# Minibinder substitutions against an Erysipelotrichaceae DUF4339 protein

The target is a DUF4339 domain-containing protein from Erysipelotrichaceae bacterium.

Target sequence: MSEYMMNDKTWYYLKNGQKEGPFNESEIIKLIKVGVLEAEDHIWMLDLKDWVLVDNSLFSIYMPVKEENEKN

Starting binder: SISLEEAKREVKAFLEKLVREVPSLRGEAEEFLREVEEEARTVEELFSMVMRFLQVVMQRHPPYSKEIIKFVKSLAEKMQ

Predicted complex (target, then binder):
């Protein structure tokens, strides 16, 4: 449990069949904010058994609002 | 903005609540809090540690996902 502390950049993302990384949390957040990493993309780190959709992860709190249903 | 000591208290309180609901988490939550005291020197470092720890907890205990997301969002907002 303690082994996954702050020793390494730990995150990878998978987009369009391409795996990129490693990144720290701040870098992942930035990629989401600039639109490179999107809700349907996947992220993973060492202690996770499987890739996780960005939209199902804790990083989803940085995703743009999905109810953009009208352009006025 | 939240101080490091205030953030540590909030993280501890949340994990104690979570352990009462999911007793099997007790050992790893106690170990995590010990590492927070030893390693976290800034609120940003603490937040990174919390993100990594709680992502694993959320994957292993899906019914608690909304509570965990809500806490992390609240903490992130206080850091601004």
């Amino acid at each position: 449990m303690s082994e996954y502390m702050m020793n390494d950049k730990t995150w990878y993302y998978l987009k369009n069949g391409q795996k990129e990384g490693p990144f720290n949390e701040s870098e992942i957040i930035k990629l989401i904010k600039v639109g490179v990493l999107e809700a349907e993309d996947h992220i993973w780190m060492l202690d996770l058994k499987d890739w996780v959709l960005v939209d199902n992860s804790l990083f989803s709190i940085y995703m743009p609002v999905k109810e953009e249903n009208e352009k006025n | 903005s939240i101080s490091l000591e205030e953030a540590k208290r909030e993280v501890k309180a949340f994990l104690e609540k979570l352990v009462r609901e999911v007793p099997s988490l007790r050992g790893e939550a106690e170990e995590f809090l010990r590492e927070v005291e030893e390693e976290a020197r800034t609120v940003e470092e603490l937040f990174s540690m919390v993100m990594r720890f709680l992502q694993v907890v959320m994957q292993r205990h899906p019914p608690y996902s909304k509570e965990i997301i809500k806490f992390v969002k609240s903490l992130a907002e206080k850091m601004q």

All structures and binding effects here are computed, and only experiments could confirm them.

## 1. Positions 31 and 52

With E to L at position 31 and R to M at position 52, predicted affinity decreases sharply. In binder helix 3, R52 lies against target T10 and M45 and forms a salt bridge with E25. Methionine keeps M45 and picks up Y4, but gives up T10 and the salt bridge.

Binder position 31, in helix 2, has no lasting target contact either way. The likelier problem is that methionine poorly replaces what arginine provides, though the two substitutions are not separated. The starting design remains the baseline.

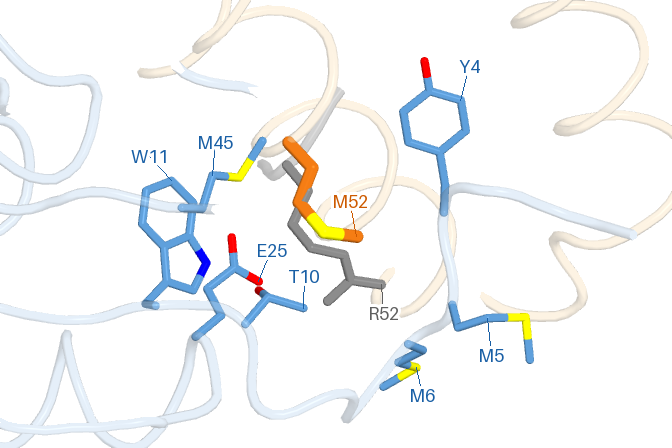
R to M at binder position 52 near target T10, E25 and M45, with the old side chain gray, the new one orange and target residues blue. Only one of the repeated predictions is pictured each time, with dashes for its possible hydrogen bonds; only those that persist from model to model count as bonds in the text.

## 2. Positions 31 and 55

The modelled interface improves with E to K at position 31 and Q to E at position 55. Binder K31 stays clear of the target. In helix 3, E55 keeps glutamine's contacts with target W11, L48 and S57 and its hydrogen bond to the L58 backbone, and now also packs against L58.

Glutamate has nearly the same shape as glutamine, and its carboxylate may accept that hydrogen bond more strongly. An indirect contribution from K31 is also possible. Both substitutions enter the baseline.

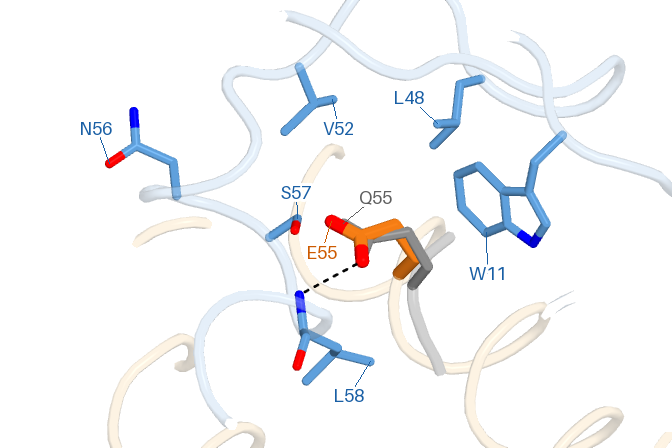
Q to E at binder position 55, with target W11, L48, S57 and L58.

## 3. Positions 39 and 47

Combining E to N at position 39 with F to M at position 47 leaves predicted affinity about the same. Binder position 39, in helix 2, only grazes target M6 with either side chain. In helix 3, F47 rests on target Y62, a contact methionine does not maintain. That aromatic pairing seems to contribute little, and the baseline stays as it is.

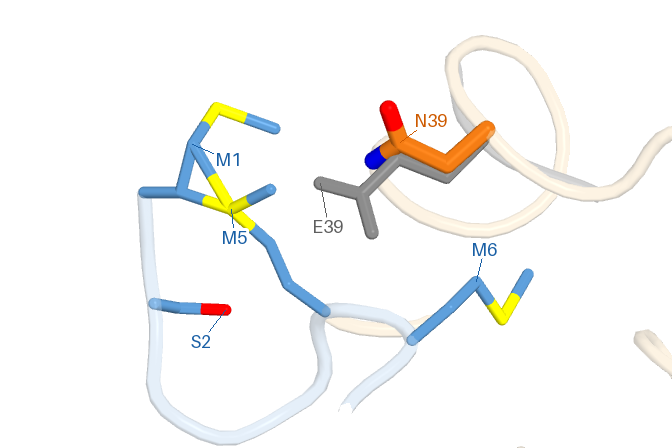
E to N at binder position 39, near target M1, S2, M5 and M6.

## 4. Position 47

F to Y at position 47 is expected to make little difference. The binder's tyrosine keeps the ring against target Y62 and adds a hydrogen bond to it. A hydrogen bond also costs both partners some of their interactions with water, which may be why there is no net gain. The baseline keeps F47.

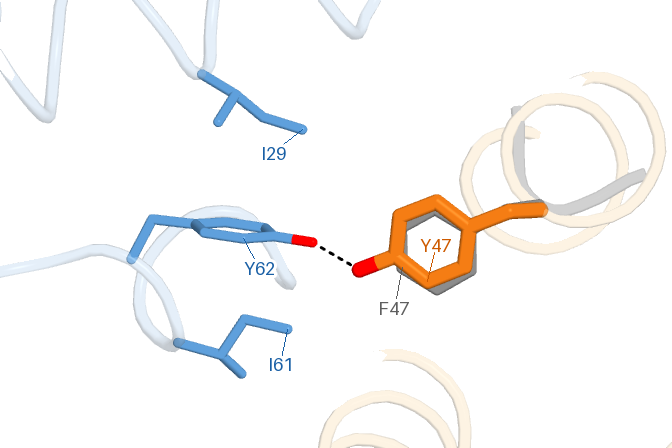
F to Y at binder position 47, with target I29, I61 and Y62.

## 5. Position 59

After Q to E at position 59, the binder is more likely to bind, by the model. Both side chains reach from helix 3 to a target loop, lying against L48 and K49 and hydrogen bonding to the backbone of K49 and D50.

The only new feature is a negative charge near target D50, which would normally be unfavorable, so the contacts alone do not explain the gain. Plausibly, stronger hydrogen bonds to the backbone and attraction to K49 outweigh the repulsion. E59 joins the baseline.

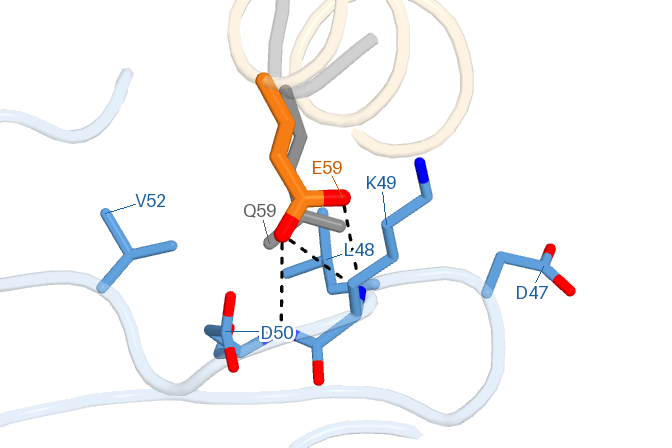
Q to E at binder position 59, beside target L48, K49 and D50.

## 6. Positions 45 and 59

E to R at position 45 together with E to V at position 59 is expected to hurt. Binder R45, in helix 3, gains a salt bridge to target D8 where glutamate had no regular partner. V59, however, touches only target L48, and its side chain cannot hydrogen bond to the loop backbone.

Binder E55 also loses its packing against target L48 and L58. The weakened hold on this region probably outweighs the new salt bridge. Neither substitution is kept.

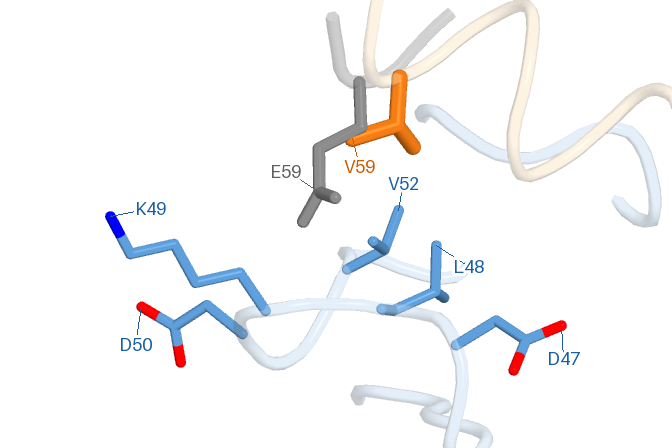
E to V at binder position 59, with target D47, L48, K49 and D50.

## 7. Positions 38 and 49

The modelled interface is essentially unchanged by E to M at position 38 and M to K at position 49. These binder positions, in helices 2 and 3, make no consistent target contact before or after, which probably explains why such different chemistry is tolerated. The baseline is unchanged.

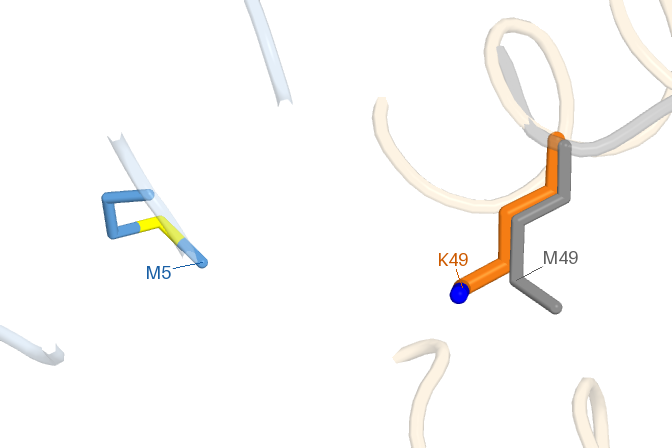
M to K at binder position 49, near target M5.

## 8. Position 56

With V to P at position 56, predicted affinity holds about level. Binder V56 leans on target D47. Proline keeps that contact and adds L48, while binder M58 loses touch with target S57.

The gain and loss may cancel. Proline also tends to disrupt helices, so a neutral prediction is little reason to put one inside helix 3. V56 stays.

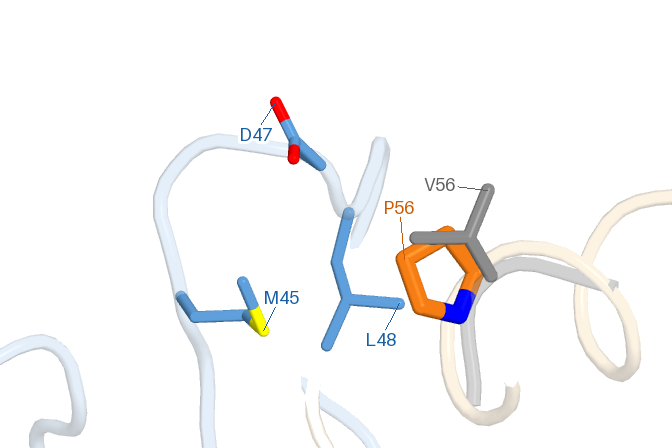
V to P at binder position 56, with target M45, D47 and L48.

## 9. Position 53

F to K at position 53 is expected to be roughly neutral. Although this binder residue is in helix 3, neither side chain engages the target. Being on the binding helix does not necessarily make a position part of the interface. The baseline retains F53.

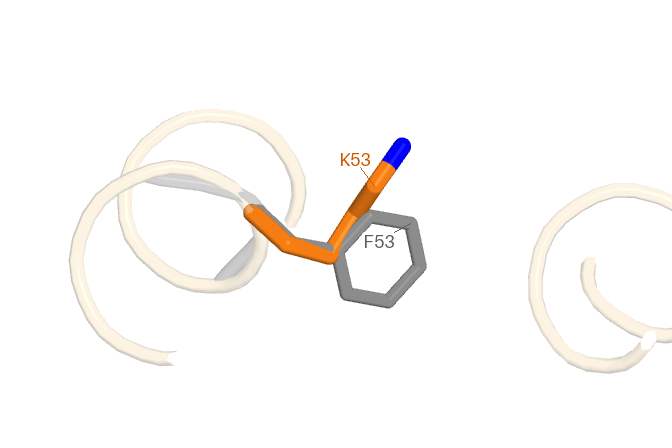
F to K at binder position 53, with no target residue close enough to draw.

## 10. Positions 39 and 59

The modelled interface deteriorates with E to R at position 39 and E to T at position 59. Binder position 39 merely brushes the target's N-terminal segment, at M1 and E3 before and at Y4 and M5 after. T59 keeps target L48 but loses K49 and the hydrogen bonds to the loop backbone.

Threonine has a hydroxyl but is probably too short to use it here. Like valine, it points to a need for reach as well as polarity, though both come with a second substitution. The baseline stands.

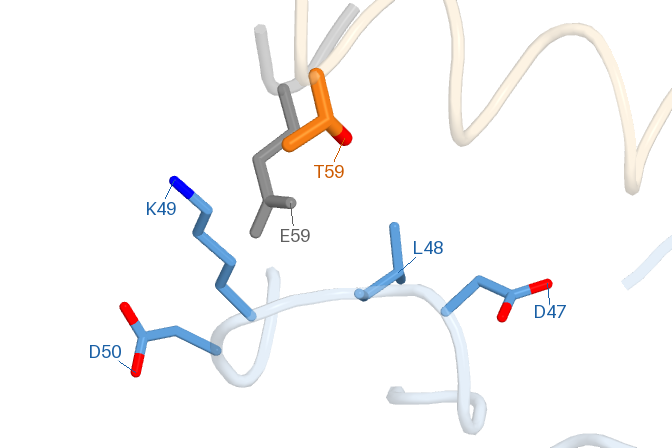
E to T at binder position 59, with target D47, L48, K49 and D50.

## 11. Positions 52 and 54

Predicted affinity increases with R to W at position 52 and L to F at position 54. Binder W52 gives up arginine's salt bridge with target E25, keeps T10, W11 and M45, and adds K9 and D47, including a hydrogen bond to D47. Binder position 54 only skims target L58 either way.

The broad indole ring can cover this patch while its NH donates a hydrogen bond, a combination methionine lacks. That makes W52 the likelier source of the gain, although F54 may contribute. Both go into the baseline.

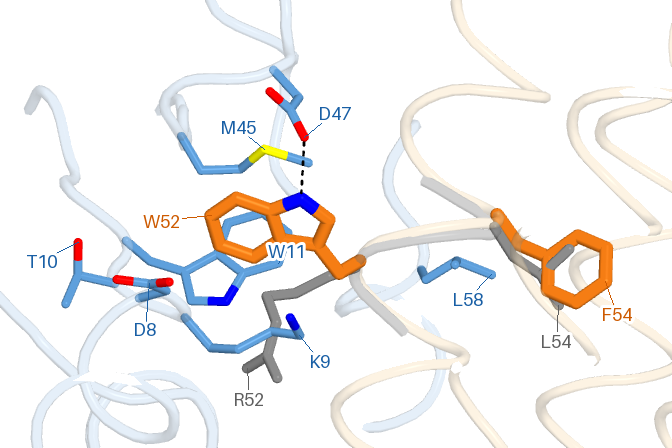
R to W at binder position 52 and L to F at position 54, with target K9, T10, W11, M45, D47 and L58.

## 12. Positions 55 and 59

A variant with E to K at position 55 and E to R at position 59 is much less likely to bind, by the model. It has no reliable docked arrangement, so its contacts cannot be read.

In the baseline, the binder's glutamates hydrogen bond to the target backbone at L58, K49 and D50. Lysine and arginine side chains donate hydrogen bonds rather than accept them, so they presumably cannot fill that role, even with acidic target residues nearby. Both glutamates stay.

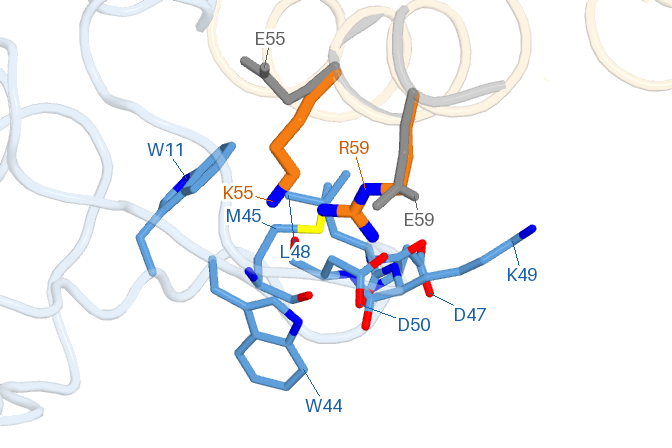
E to K at binder position 55 and E to R at position 59, laid onto the earlier design's pose near target W11, D47, L48, K49 and D50.

## 13. Position 68

I to F at position 68 is expected to hurt badly. This residue in binder helix 4 makes only glancing contact with target L58, before and after. Farther away, binder W52 loses target K9 and W11, while binder E35 gains Y4.

The local contacts do not account for so large a drop. One possibility is that the bigger ring disturbs packing between the binder's helices and changes how helix 3 is presented. I68 is retained.

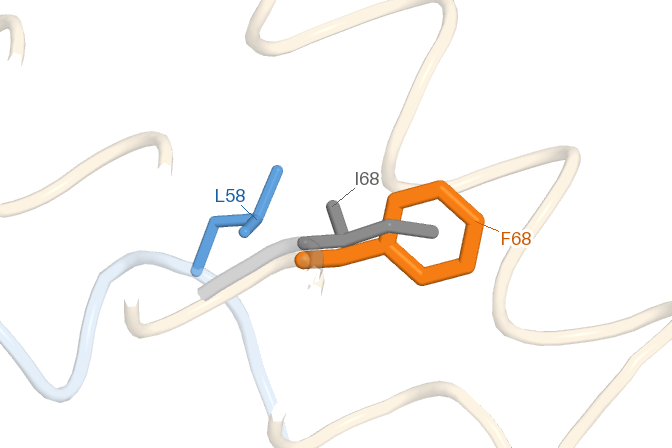
I to F at binder position 68, near target L58.

## 14. Position 68

With I to K at position 68, predicted affinity falls steeply. The model cannot place this binder on the target with any certainty. Isoleucine only grazes target L58, so losing that contact is an unlikely explanation. Together with the phenylalanine result, this suggests a snug hydrophobic position supporting the binder's fold, unsuited to extra bulk or charge. The baseline again keeps I68.

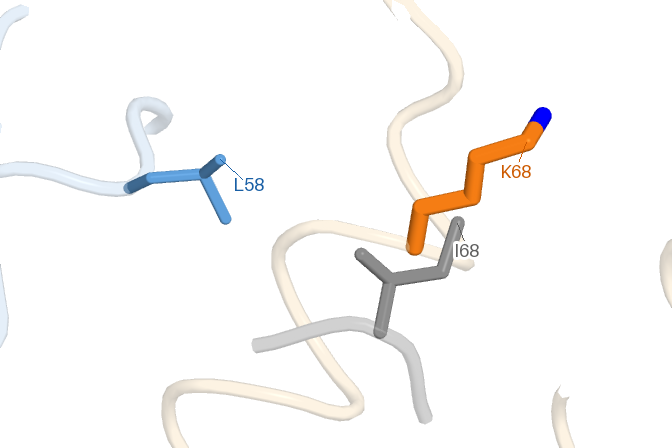
I to K at binder position 68, shown with target L58.

## 15. Positions 48 and 51

S to Y at position 48 plus M to I at position 51 leaves the binder about as likely to bind, by the model. In binder helix 3, Y48 replaces serine's hydrogen bond to target E25 with packing against it. I51 keeps target F59 and trades L58 for W11, while binder E55 also stops packing on L58. These look like roughly even exchanges, and neither substitution is adopted.

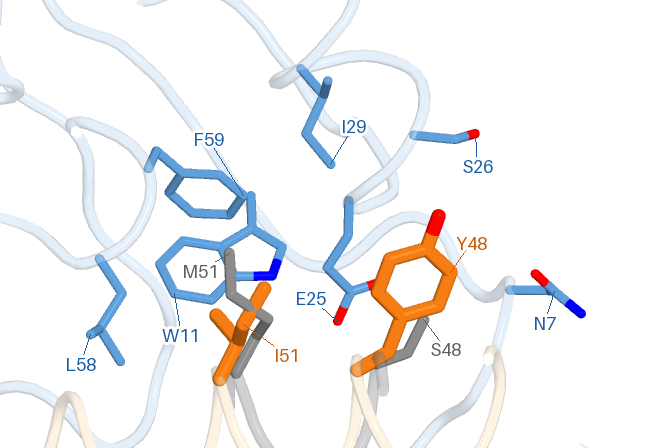
M to I at binder position 51 and S to Y at position 48, with target W11, E25, L58 and F59.

## 16. Positions 52 and 59

The modelled interface deteriorates with W to R at position 52 and E to Q at position 59, both returns to starting residues. Binder R52 recovers its salt bridge with target E25 but loses K9, T10 and D47, and binder S48 loses its hydrogen bond to E25. Q59 keeps the loop contacts without the charge.

Glutamine is already the less favored residue in variant 5, so this drop does not establish how much tryptophan contributes. The baseline keeps W52 and E59.

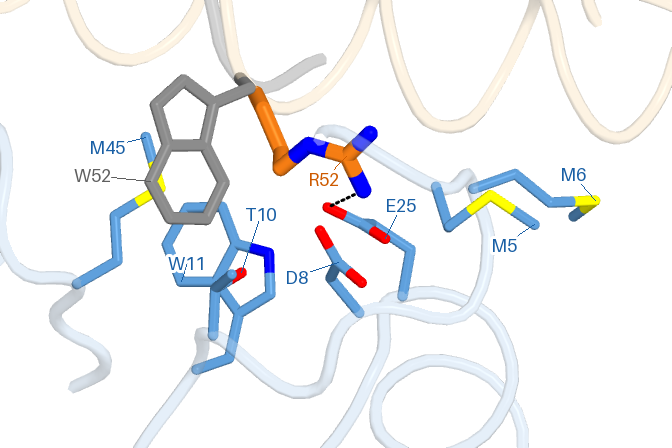
W to R at binder position 52, with target T10, W11, E25 and M45.

## 17. Positions 52 and 73

Predicted affinity decreases greatly with W to M at position 52 and K to M at position 73. The binder shifts on the target, and M52 has no lasting contact. In binder helix 4, position 73 moves from target I61 to W11, M45, L48, V52, S57 and L58.

Those new contacts belong to a different, less favored arrangement. Losing the tryptophan may loosen the original placement, or the hydrophobic M73 may encourage another. Neither substitution is carried forward.

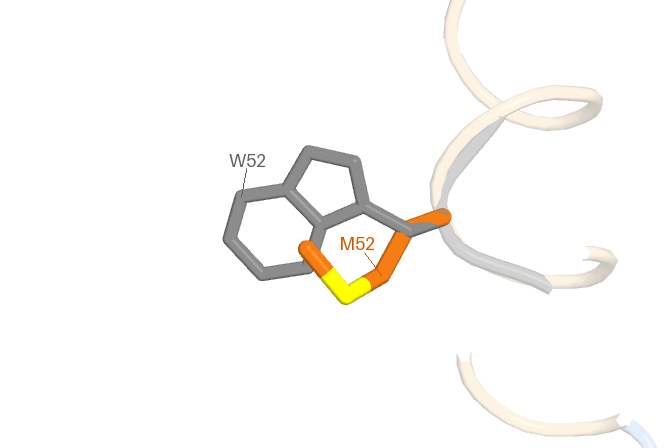
W to M at binder position 52, with the old binder laid onto the new pose and no target residue close enough to draw.

## The resulting design and what the target favors

The best design is variant 11, which carries K31, W52, F54, E55 and E59. Its predicted binding is far better than that of the starting design, and the model is confident in its interface.

Final sequence: SISLEEAKREVKAFLEKLVREVPSLRGEAEKFLREVEEEARTVEELFSMVMWFFEVVMERHPPYSKEIIKFVKSLAEKMQ

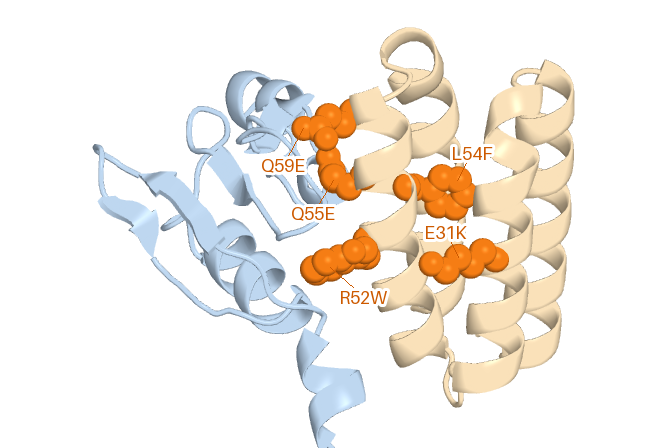
The final complex, with the target pale blue, the binder pale orange and side chains that differ from the start as orange spheres.

The predictions favor an interface carried by binder helix 3. Position 52 suits a large side chain that both packs and donates a hydrogen bond, as tryptophan does across target K9, T10, W11, M45 and D47. Positions 55 and 59 suit glutamates long enough to reach the target backbone at L58 and at K49 and D50. Only the benefit of E59 is shown in isolation.

Around these, binder M51, M58, I69 and V72 provide hydrophobic packing on target L58, and binder K73 rests on target I61. Binder positions 38, 39, 47, 48, 49, 51, 53 and 56 tolerate the substitutions tried, without predicted gain.

The predictions argue against methionine at binder position 52, short side chains at 59, a positively charged pair at 55 and 59, and aromatic bulk or positive charge in place of I68.